# Side-chain changes in a minibinder against ribosomal protein uL29

The target was large ribosomal subunit protein uL29 from Planctomycetia.

Target sequence: MPATKTDFRGMSDEQLALSLKETEKTVFSLRFQSASDRKETATELKKAKKDIARIRTLQRERELTKLKALPADQLATRVASLGEKDKAGGPGKRLVRRQLRRVEALHAKATAKKGSK

Starting binder sequence: SEEKEKLLKMIDDIQDHIDDTDEIIYQLMLAVPDEDDEAFAILDNMDMRTEANGARAEALEKIVEAL

Modelled complex:
């Protein structure tokens, strides 16, 4: 076992997405195997799930940084665009809904600060 | 129909809460010290239960969509 942690911070957004998918596949495989080799599977499962958490955290931080850099009017444009995709439905609607929630929350904060003063 | 739309909206709200819970569990897994196997096992159990509820919500969504 390597003594060092995987350095996800050095990965591009595309590399992070790929690494997430590979690690999720590993978790699926480990849960499938667990009936016959519990001790080693449990250790590897913990490592894989902590790696998923690290990747998801980094992705969220990068997304929020990009969104927080947007002015309120551009956030409003993003809310409208995501709202149209949400109404259309179809594959990926849950992802669209979660993105919409994030951008709506940021837009509301930006608008509330502006209106309160 | 209006009833079908209401049911689908309720399912969407449930799925949003399930997804939020999943993210909280992963954040807690990061906070747990690596040597604390008991805390990790509790969080992993919660994650498996949350995944099971996600599968139930998805199955229900398909049933309602077919109505």
């Amino acid at each position: 076992m390597p003594a060092t942690k995987t350095d996800f911070r050095g990965m591009s957004d595309e590399q992070l997405a790929l690494s997430l998918k590979e690690t999720e596949k590993t978790v699926f495989s480990l849960r499938f195997q667990s009936a016959s080799d519990r001790k080693e599977t449990a250790t590897e499962l913990k490592k894989a799930k902590k790696d998923i958490a690290r990747i998801r955290t980094l992705q969220r931080e990068r997304e929020l940084t990009k969104l927080k850099a947007l002015p309120a009017d551009q956030l409003a444009t993003r809310v409208a665009s995501l709202g149209e995709k949400d109404k259309a439905g179809g594959p990926g609607k849950r992802l669209v809904r979660r993105q919409l929630r994030r951008v709506e929350a940021l837009h509301a904060k930006a608008t509330a600060k502006k209106g309160s003063k | 129909s209006e009833e079908k739309e209401k049911l689908l909206k309720m399912i969407d709200d449930i799925q949003d809460h399930i997804d939020d819970t999943d993210e909280i569990i992963y954040q807690l897994m990061l906070a747990v010290p690596d040597e604390d196997d008991e805390a990790f096992a509790i969080l992993d159990n919660m994650d498996m239960r949350t995944e099971a509820n996600g599968a139930r919500a998805e199955a229900l969504e398909k049933i309602v969509e077919a109505l």

All structures and outcomes below came from computational predictions, and no affinity was measured.

## 1. Asp22Glu

Asp22, in helix 1 of the binder, formed a salt bridge with target Arg56. Asp22Glu was annotated as affinity-neutral in the prediction, so the starting sequence remained the working design. The longer glutamate made no steady target contact, which suggested that this salt bridge contributed little.

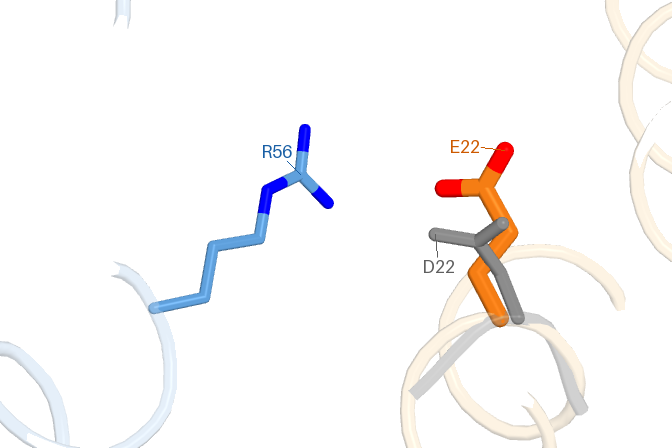
Asp22Glu beside target Arg56, with the old side chain in gray, the new one in orange and the target residue in blue. The close-ups each come from a single predicted structure, whose polar contacts are dashed; only those that persist from model to model count as bonds in the text.

## 2. Asp44Glu

Binder Asp44, in helix 2, formed salt bridges with target Arg31 and Lys49. The bottom line on Asp44Glu was improved predicted binding, and this candidate became the working design. Glu44 kept both bridges and also rested against target Leu45. Its extra methylene probably supplied nonpolar contact while leaving the carboxylate within reach of both basic partners.

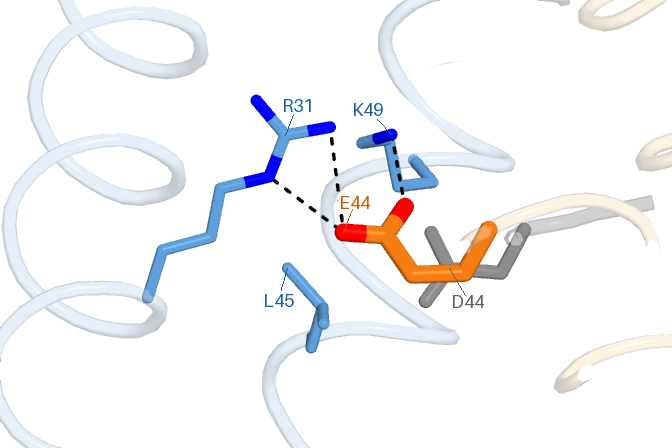
Asp44Glu with target Arg31, Leu45 and Lys49.

## 3. Phe40Met

Phe40, in binder helix 2, lay against target Leu45, Lys46 and Lys49. With Phe40Met, the candidate was predicted to be a poorer binder than the working design and was set aside. Met40 touched target Lys46 and Lys50 but no longer Leu45 or Lys49. In this background, the flexible chain may have covered the patch less well than the ring.

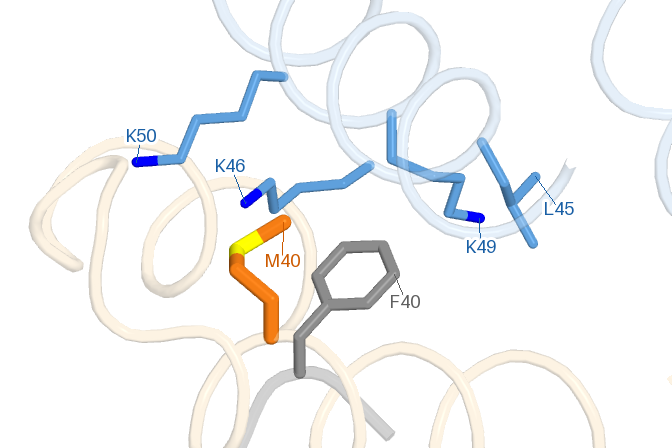
Phe40Met with target Leu45, Lys46, Lys49 and Lys50.

## 4. Glu61Tyr

Glu61, late in binder helix 2, formed a salt bridge with target Lys93. Glu61Tyr was expected to make the binder looser than the working design and was not kept. Tyr61 hydrogen-bonded to the same lysine, while binder Asp12 and Gln15 lost contacts with target Arg97. A neutral hydroxyl was probably an incomplete substitute for the charge.

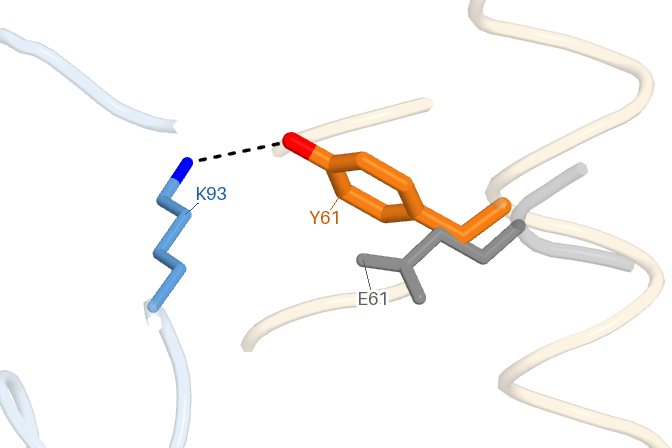
Glu61Tyr beside target Lys93.

## 5. Phe40Tyr

This change added a hydroxyl to binder Phe40, whose ring contacted target Leu45, Lys46 and Lys49. In the model, Phe40Tyr appeared to impair binding severely, and it was rejected. The binder could not be placed reliably, so no contacts explained the result. One possibility was that the hydroxyl lacked room or a hydrogen-bonding partner.

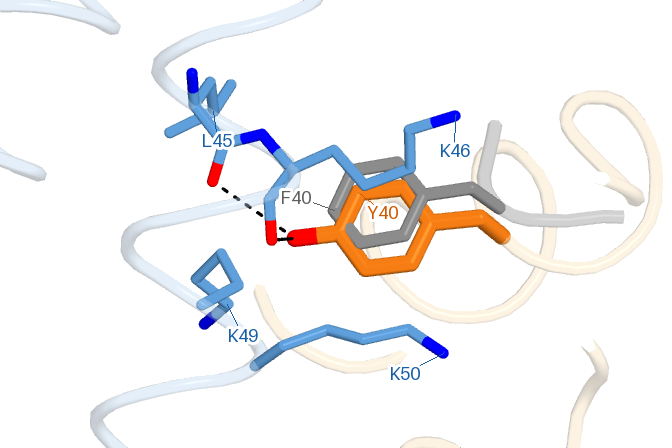
Phe40Tyr with target Leu45, Lys46, Lys49 and Lys50.

## 6. Asp20Pro

Asp20, within binder helix 1, paired with target Arg98 and Arg101. Asp20Pro left the binder far weaker in the prediction, and the aspartate stayed. No dependable pose emerged. Proline removed the charge and, lacking a backbone amide hydrogen, may also have distorted the helix; the two effects could not be separated.

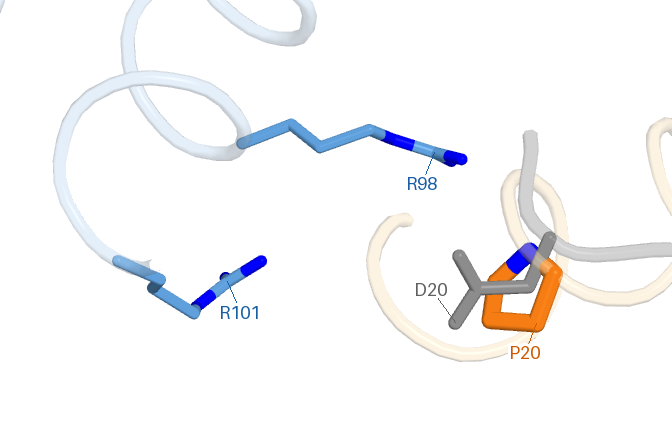
Asp20Pro with target Arg98 and Arg101.

## 7. Asp34Glu + Phe40Tyr + Glu51Trp

Asp34, in the binder's loop, had a backbone hydrogen bond with target Lys46 and a salt bridge with Lys50. In helix 2, Phe40 covered target Leu45, Lys46 and Lys49, and binder Glu51 paired with target Arg31. The predicted annotation for these changes was strongly affinity-reducing, and none was kept.

The binder adopted a different pose, with Glu34 against target Lys113, Tyr40 against target Lys109, and Trp51 against target Arg60, Leu95, Arg98 and Gln99. Phe40Tyr might have sufficed to upset the original interface, given its effect alone, but the other two changes were not isolated.

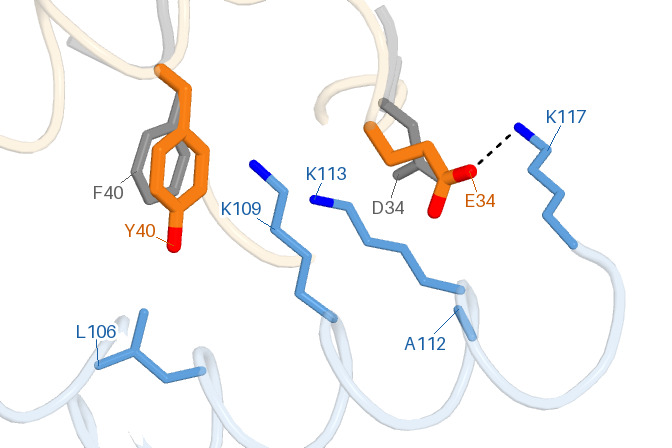
Asp34Glu and Phe40Tyr, with the earlier binder laid onto the candidate's pose, near target Leu106, Lys109, Ala112, Lys113 and Lys117.

## 8. Glu44Gly

Binder Glu44 bridged target Arg31 and Lys49 and touched Leu45. For Glu44Gly, the computed bottom line was much poorer binding, so the glutamate was retained. The model gave no trustworthy placement. Glycine could supply neither the charge nor the packing, and its flexibility may also have destabilized helix 2.

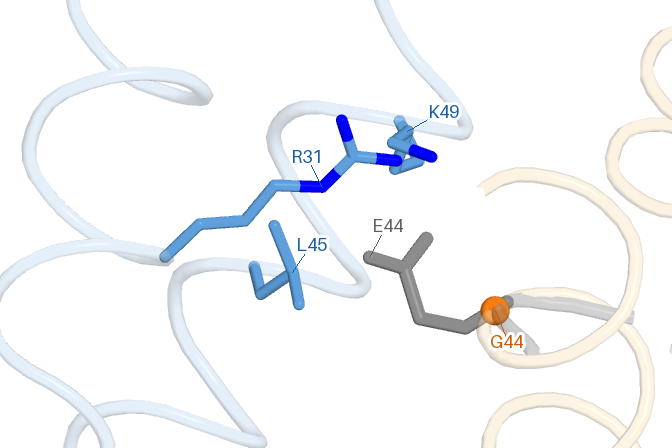
Glu44Gly laid onto the working design's pose, with target Arg31, Leu45 and Lys49.

## 9. Gln15Trp + Asp22Phe + Glu61Tyr

Gln15, in binder helix 1, lay against target Arg94 and hydrogen-bonded to Arg97. Binder Asp22 and Glu61 paired with target Arg56 and Lys93, respectively. With all three made aromatic, the candidate was predicted to be a poorer binder than the working design and was dropped.

Trp15 kept the packing but not the hydrogen bond, Phe22 had no steady partner, and Tyr61 only grazed target Lys93. Rings seemed poor replacements for these polar groups, although only Glu61Tyr had been examined alone.

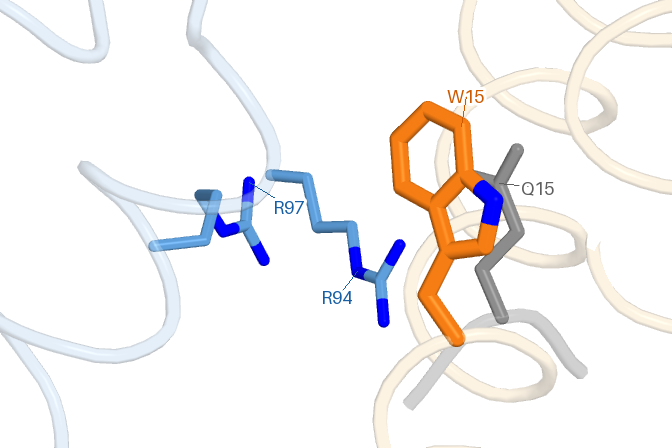
Gln15Trp with target Arg94 and Arg97.

## 10. Met48Asp

Met48, in binder helix 2, made only glancing contact with target Arg31. Met48Asp was computed to make the binder much looser than the working design and was discarded. No reliable complex was obtained, and so slight a contact did not explain the loss. Aspartate may have weakened the helix or repelled the binder's nearby Glu44, Asp47 and Glu51.

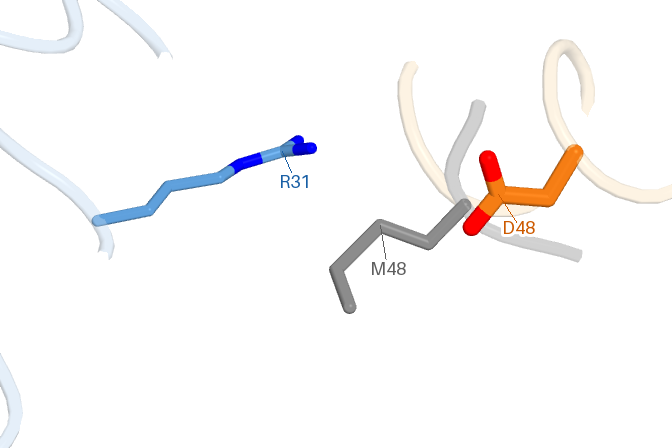
Met48Asp beside target Arg31.

## 11. Glu23Asp + Tyr26Glu + Met48Glu

In binder helix 1, Glu23 paired with target Arg60, and Tyr26 lay across target Lys49, Ile52, Ala53 and Arg56. Binder Met48 brushed target Arg31. Together, the changes appeared to impair predicted binding greatly and were not carried forward. The pose was too uncertain to interpret. Losing the tyrosine's broad packing was a plausible cause, as was placing an acid at position 48 or shortening Glu23.

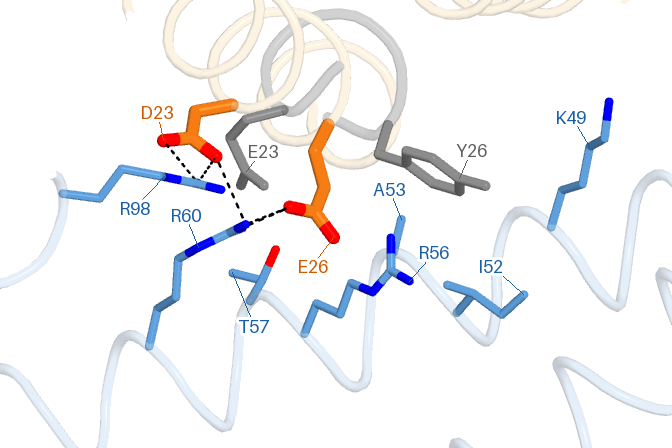
Tyr26Glu and Glu23Asp with target Lys49, Ile52, Ala53, Arg56, Thr57, Arg60 and Arg98.

## 12. Glu44Lys

This change reversed the charge of binder Glu44, which paired with target Arg31 and Lys49 beside Leu45. Glu44Lys left a far weaker binder by prediction and was rejected. The model did not settle on a convincing pose. Repulsion from the two basic residues was likely, although the glycine result suggested that losing the glutamate could be costly in itself.

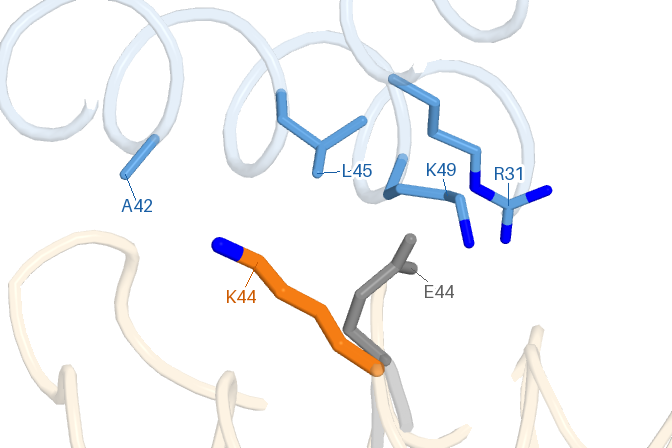
Glu44Lys laid onto the working design's pose, with target Arg31, Ala42, Leu45 and Lys49.

## 13. Asp22Val + Leu30Tyr + Val32Ile

Binder Asp22 paired with target Arg56, and Leu30, near the end of helix 1, touched target Ala53 and Arg54. Loop residue Val32 made a backbone hydrogen bond with target Lys50. The three changes were annotated as affinity-reducing in the model, and the working design stood.

Tyr30 and Ile32 preserved their predecessors' contacts, Val22 scarcely reached target Arg56, and binder Gln27 lost its hydrogen bond to target Thr57. Valine's low helix propensity may have mattered, but no single change could be blamed.

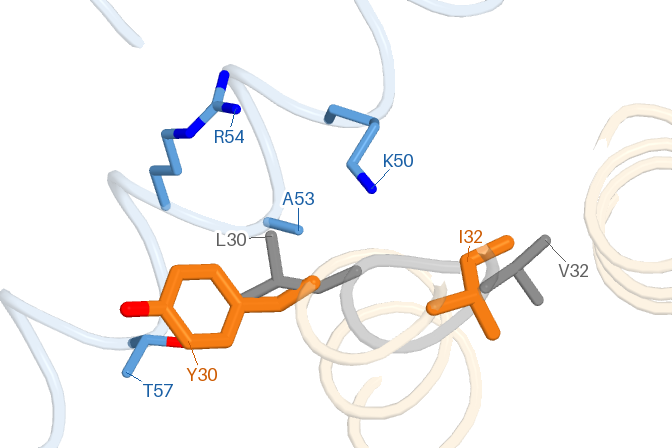
Leu30Tyr and Val32Ile with target Lys50, Ala53, Arg54 and Thr57.

## 14. Gln27Glu + Phe40Met + Gly54Asp

Gln27, in binder helix 1, hydrogen-bonded to target Thr57. In helix 2, Gly54 had no steady target contact, and Phe40 lay against target Leu45, Lys46 and Lys49. The bottom line on this combination was improved predicted binding, and it became the working design.

Glu27 formed a salt bridge with target Arg60, Asp54 formed another with target Arg94, and Met40 touched target Lys46 and Lys50. Binder Glu23 also gained a bridge to target Arg98. Because Phe40Met alone had been unfavorable, the other two changes probably offset it or altered its setting, but their shares were unresolved.

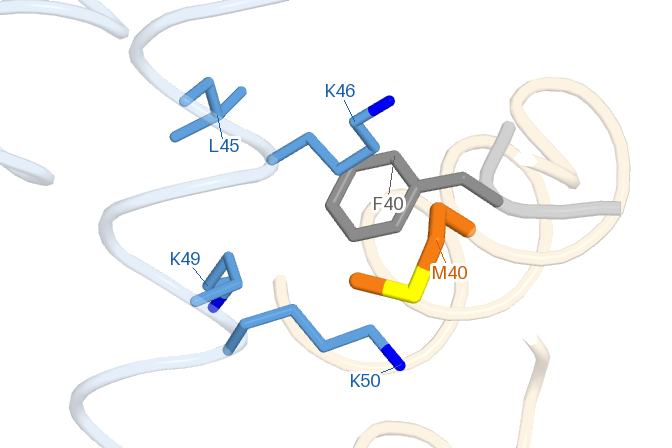
Phe40Met, one of the three changes, with target Leu45, Lys46, Lys49 and Lys50.

## 15. Glu23Tyr

Glu23, in binder helix 1, now bridged target Arg60 and Arg98. With Glu23Tyr, the candidate was expected to be a much poorer binder than the working design and was not adopted. Tyr23 rested against target Arg60, but both salt bridges were gone. A site between two arginines apparently favored negative charge over aromatic surface.

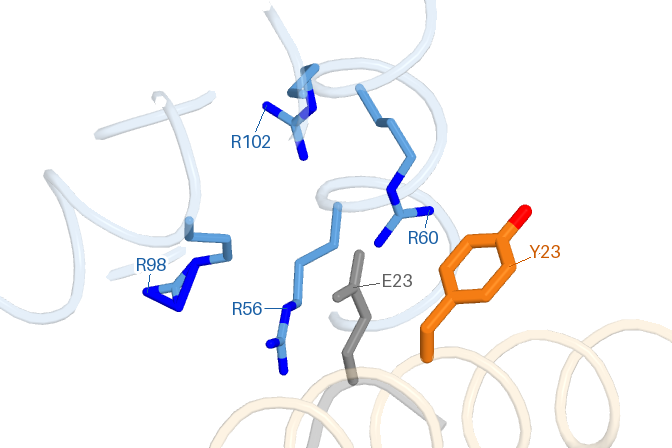
Glu23Tyr with target Arg56, Arg60, Arg98 and Arg102.

## 16. Leu30Tyr

In the working design, binder Leu30 contacted target Arg54 and Thr57. Leu30Tyr was predicted to make the binder tighter and was carried forward. Tyr30 kept both contacts, reached target Ala53 and made a backbone hydrogen bond with target Lys50. The larger ring probably covered this stretch of target helix more fully. In candidate 13, the accompanying changes or the different background may have hidden that benefit.

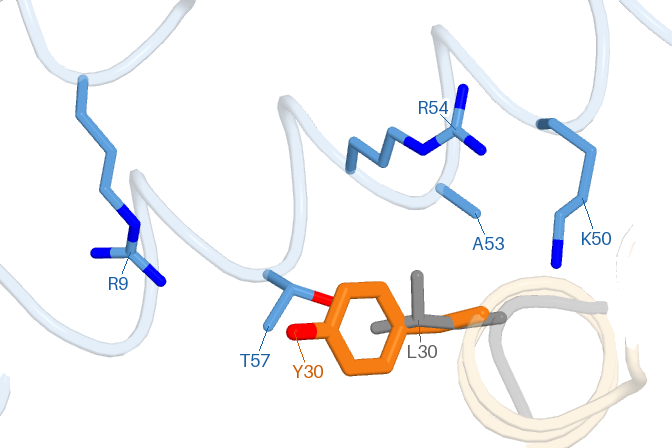
Leu30Tyr with target Arg9, Lys50, Ala53, Arg54 and Thr57.

## 17. Asp54Asn

Binder Asp54, in helix 2, formed a salt bridge with target Arg94. Asp54Asn appeared to have essentially no effect on modelled binding, and the aspartate stayed. Asn54 hydrogen-bonded to the same arginine, suggesting that a full charge was unnecessary here. Any earlier benefit at this position may have come from a polar contact or from replacing glycine in a helix.

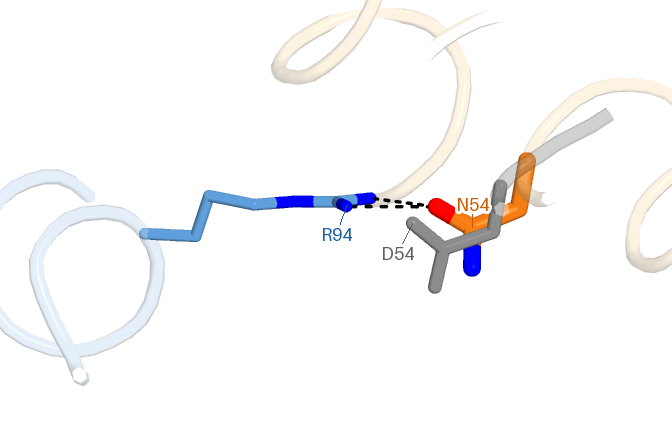
Asp54Asn beside target Arg94.

## 18. Glu58Met

Glu58, in binder helix 2, had no persistent contact with the target. Glu58Met left an about equally good binder in the prediction, and the working design was unchanged. Met58 only skimmed target Arg94. The position probably lay too far toward the edge of the interface for either side chain to matter much.

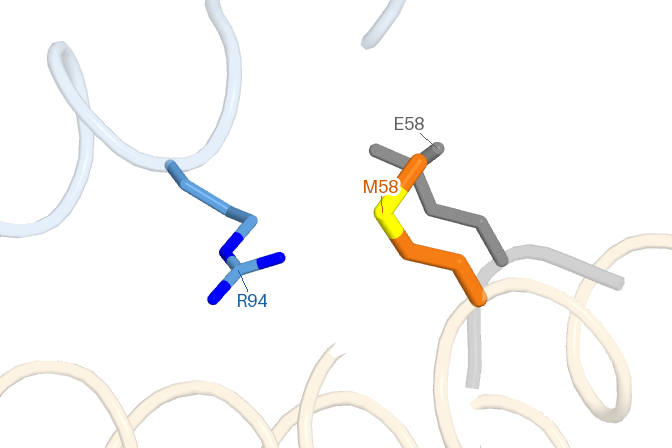
Glu58Met beside target Arg94.

## 19. Asp19Thr

Asp19, in binder helix 1, formed a salt bridge with target Arg94 and lay against Arg98. The computed annotation for Asp19Thr was affinity-reducing, and the change was not kept. Thr19 retained the packing but offered target Arg94 only a hydrogen bond. The lost charge was the likely cost, perhaps compounded by a β-branched side chain in a helix.

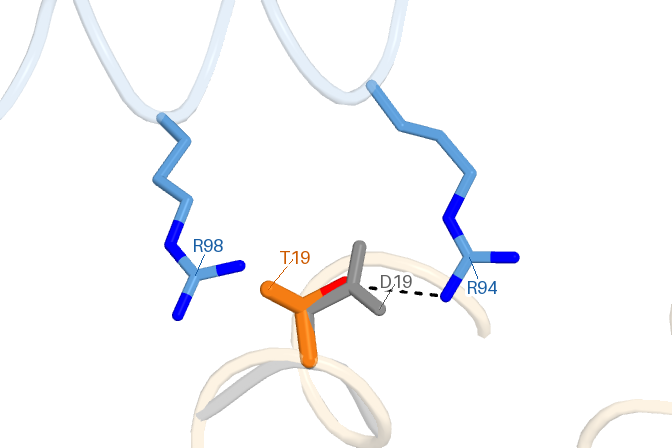
Asp19Thr with target Arg94 and Arg98.

## Final design and target preferences

Candidate 16 was the best overall, carrying Gln27Glu + Leu30Tyr + Phe40Met + Asp44Glu + Gly54Asp. It was predicted to bind far better than the starting design, and its interface was modelled with confidence.

Final binder sequence: SEEKEKLLKMIDDIQDHIDDTDEIIYELMYAVPDEDDEAMAILENMDMRTEANDARAEALEKIVEAL

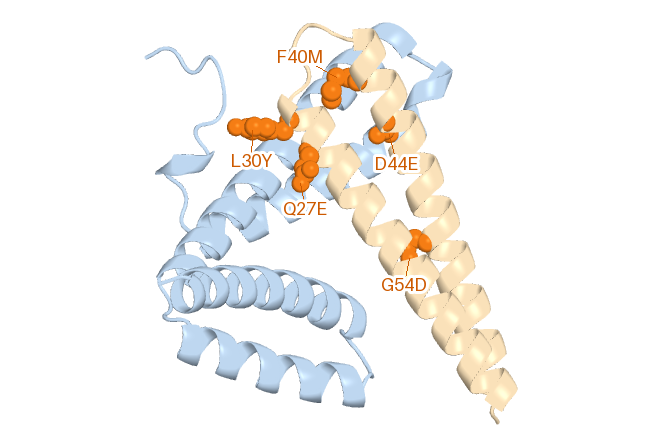
The final complex, with the target in pale blue, the binder in pale orange and the side chains that differ from the start as orange spheres.

The predictions favored an acidic binder face against the target's arginine- and lysine-rich helices. Single changes supported carboxylates at binder position 19 for target Arg94, position 23 for target Arg98 and Arg60, and position 61 for target Lys93. At position 44, facing target Arg31, Leu45 and Lys49, glutamate was the best of four residues. Binder Asp20 bridged two arginines but was tested only against proline. Binder Asp12, Asp16, Asp34, Asp37, Asp47 and Glu51 added salt bridges whose individual worth was not tested.

Among these charges, the models favored broad packing by binder Tyr26 and Tyr30 around target Ala53, although only the benefit of Tyr30 was isolated. Binder position 40 suited a nonpolar side chain: phenylalanine beat methionine directly, and methionine was carried forward only alongside Glu27 and Asp54. Positions 22, 54 and 58 each tolerated a single replacement.

The predictions disfavored proline at binder position 20, tyrosine at 23, 40 or 61, threonine at 19, and glycine or lysine at 44. They also disfavored aspartate in place of Met48, so even this basic target did not reward acid everywhere. The favored acids were those that reached a basic partner, with the binder's packing residues left nonpolar or aromatic.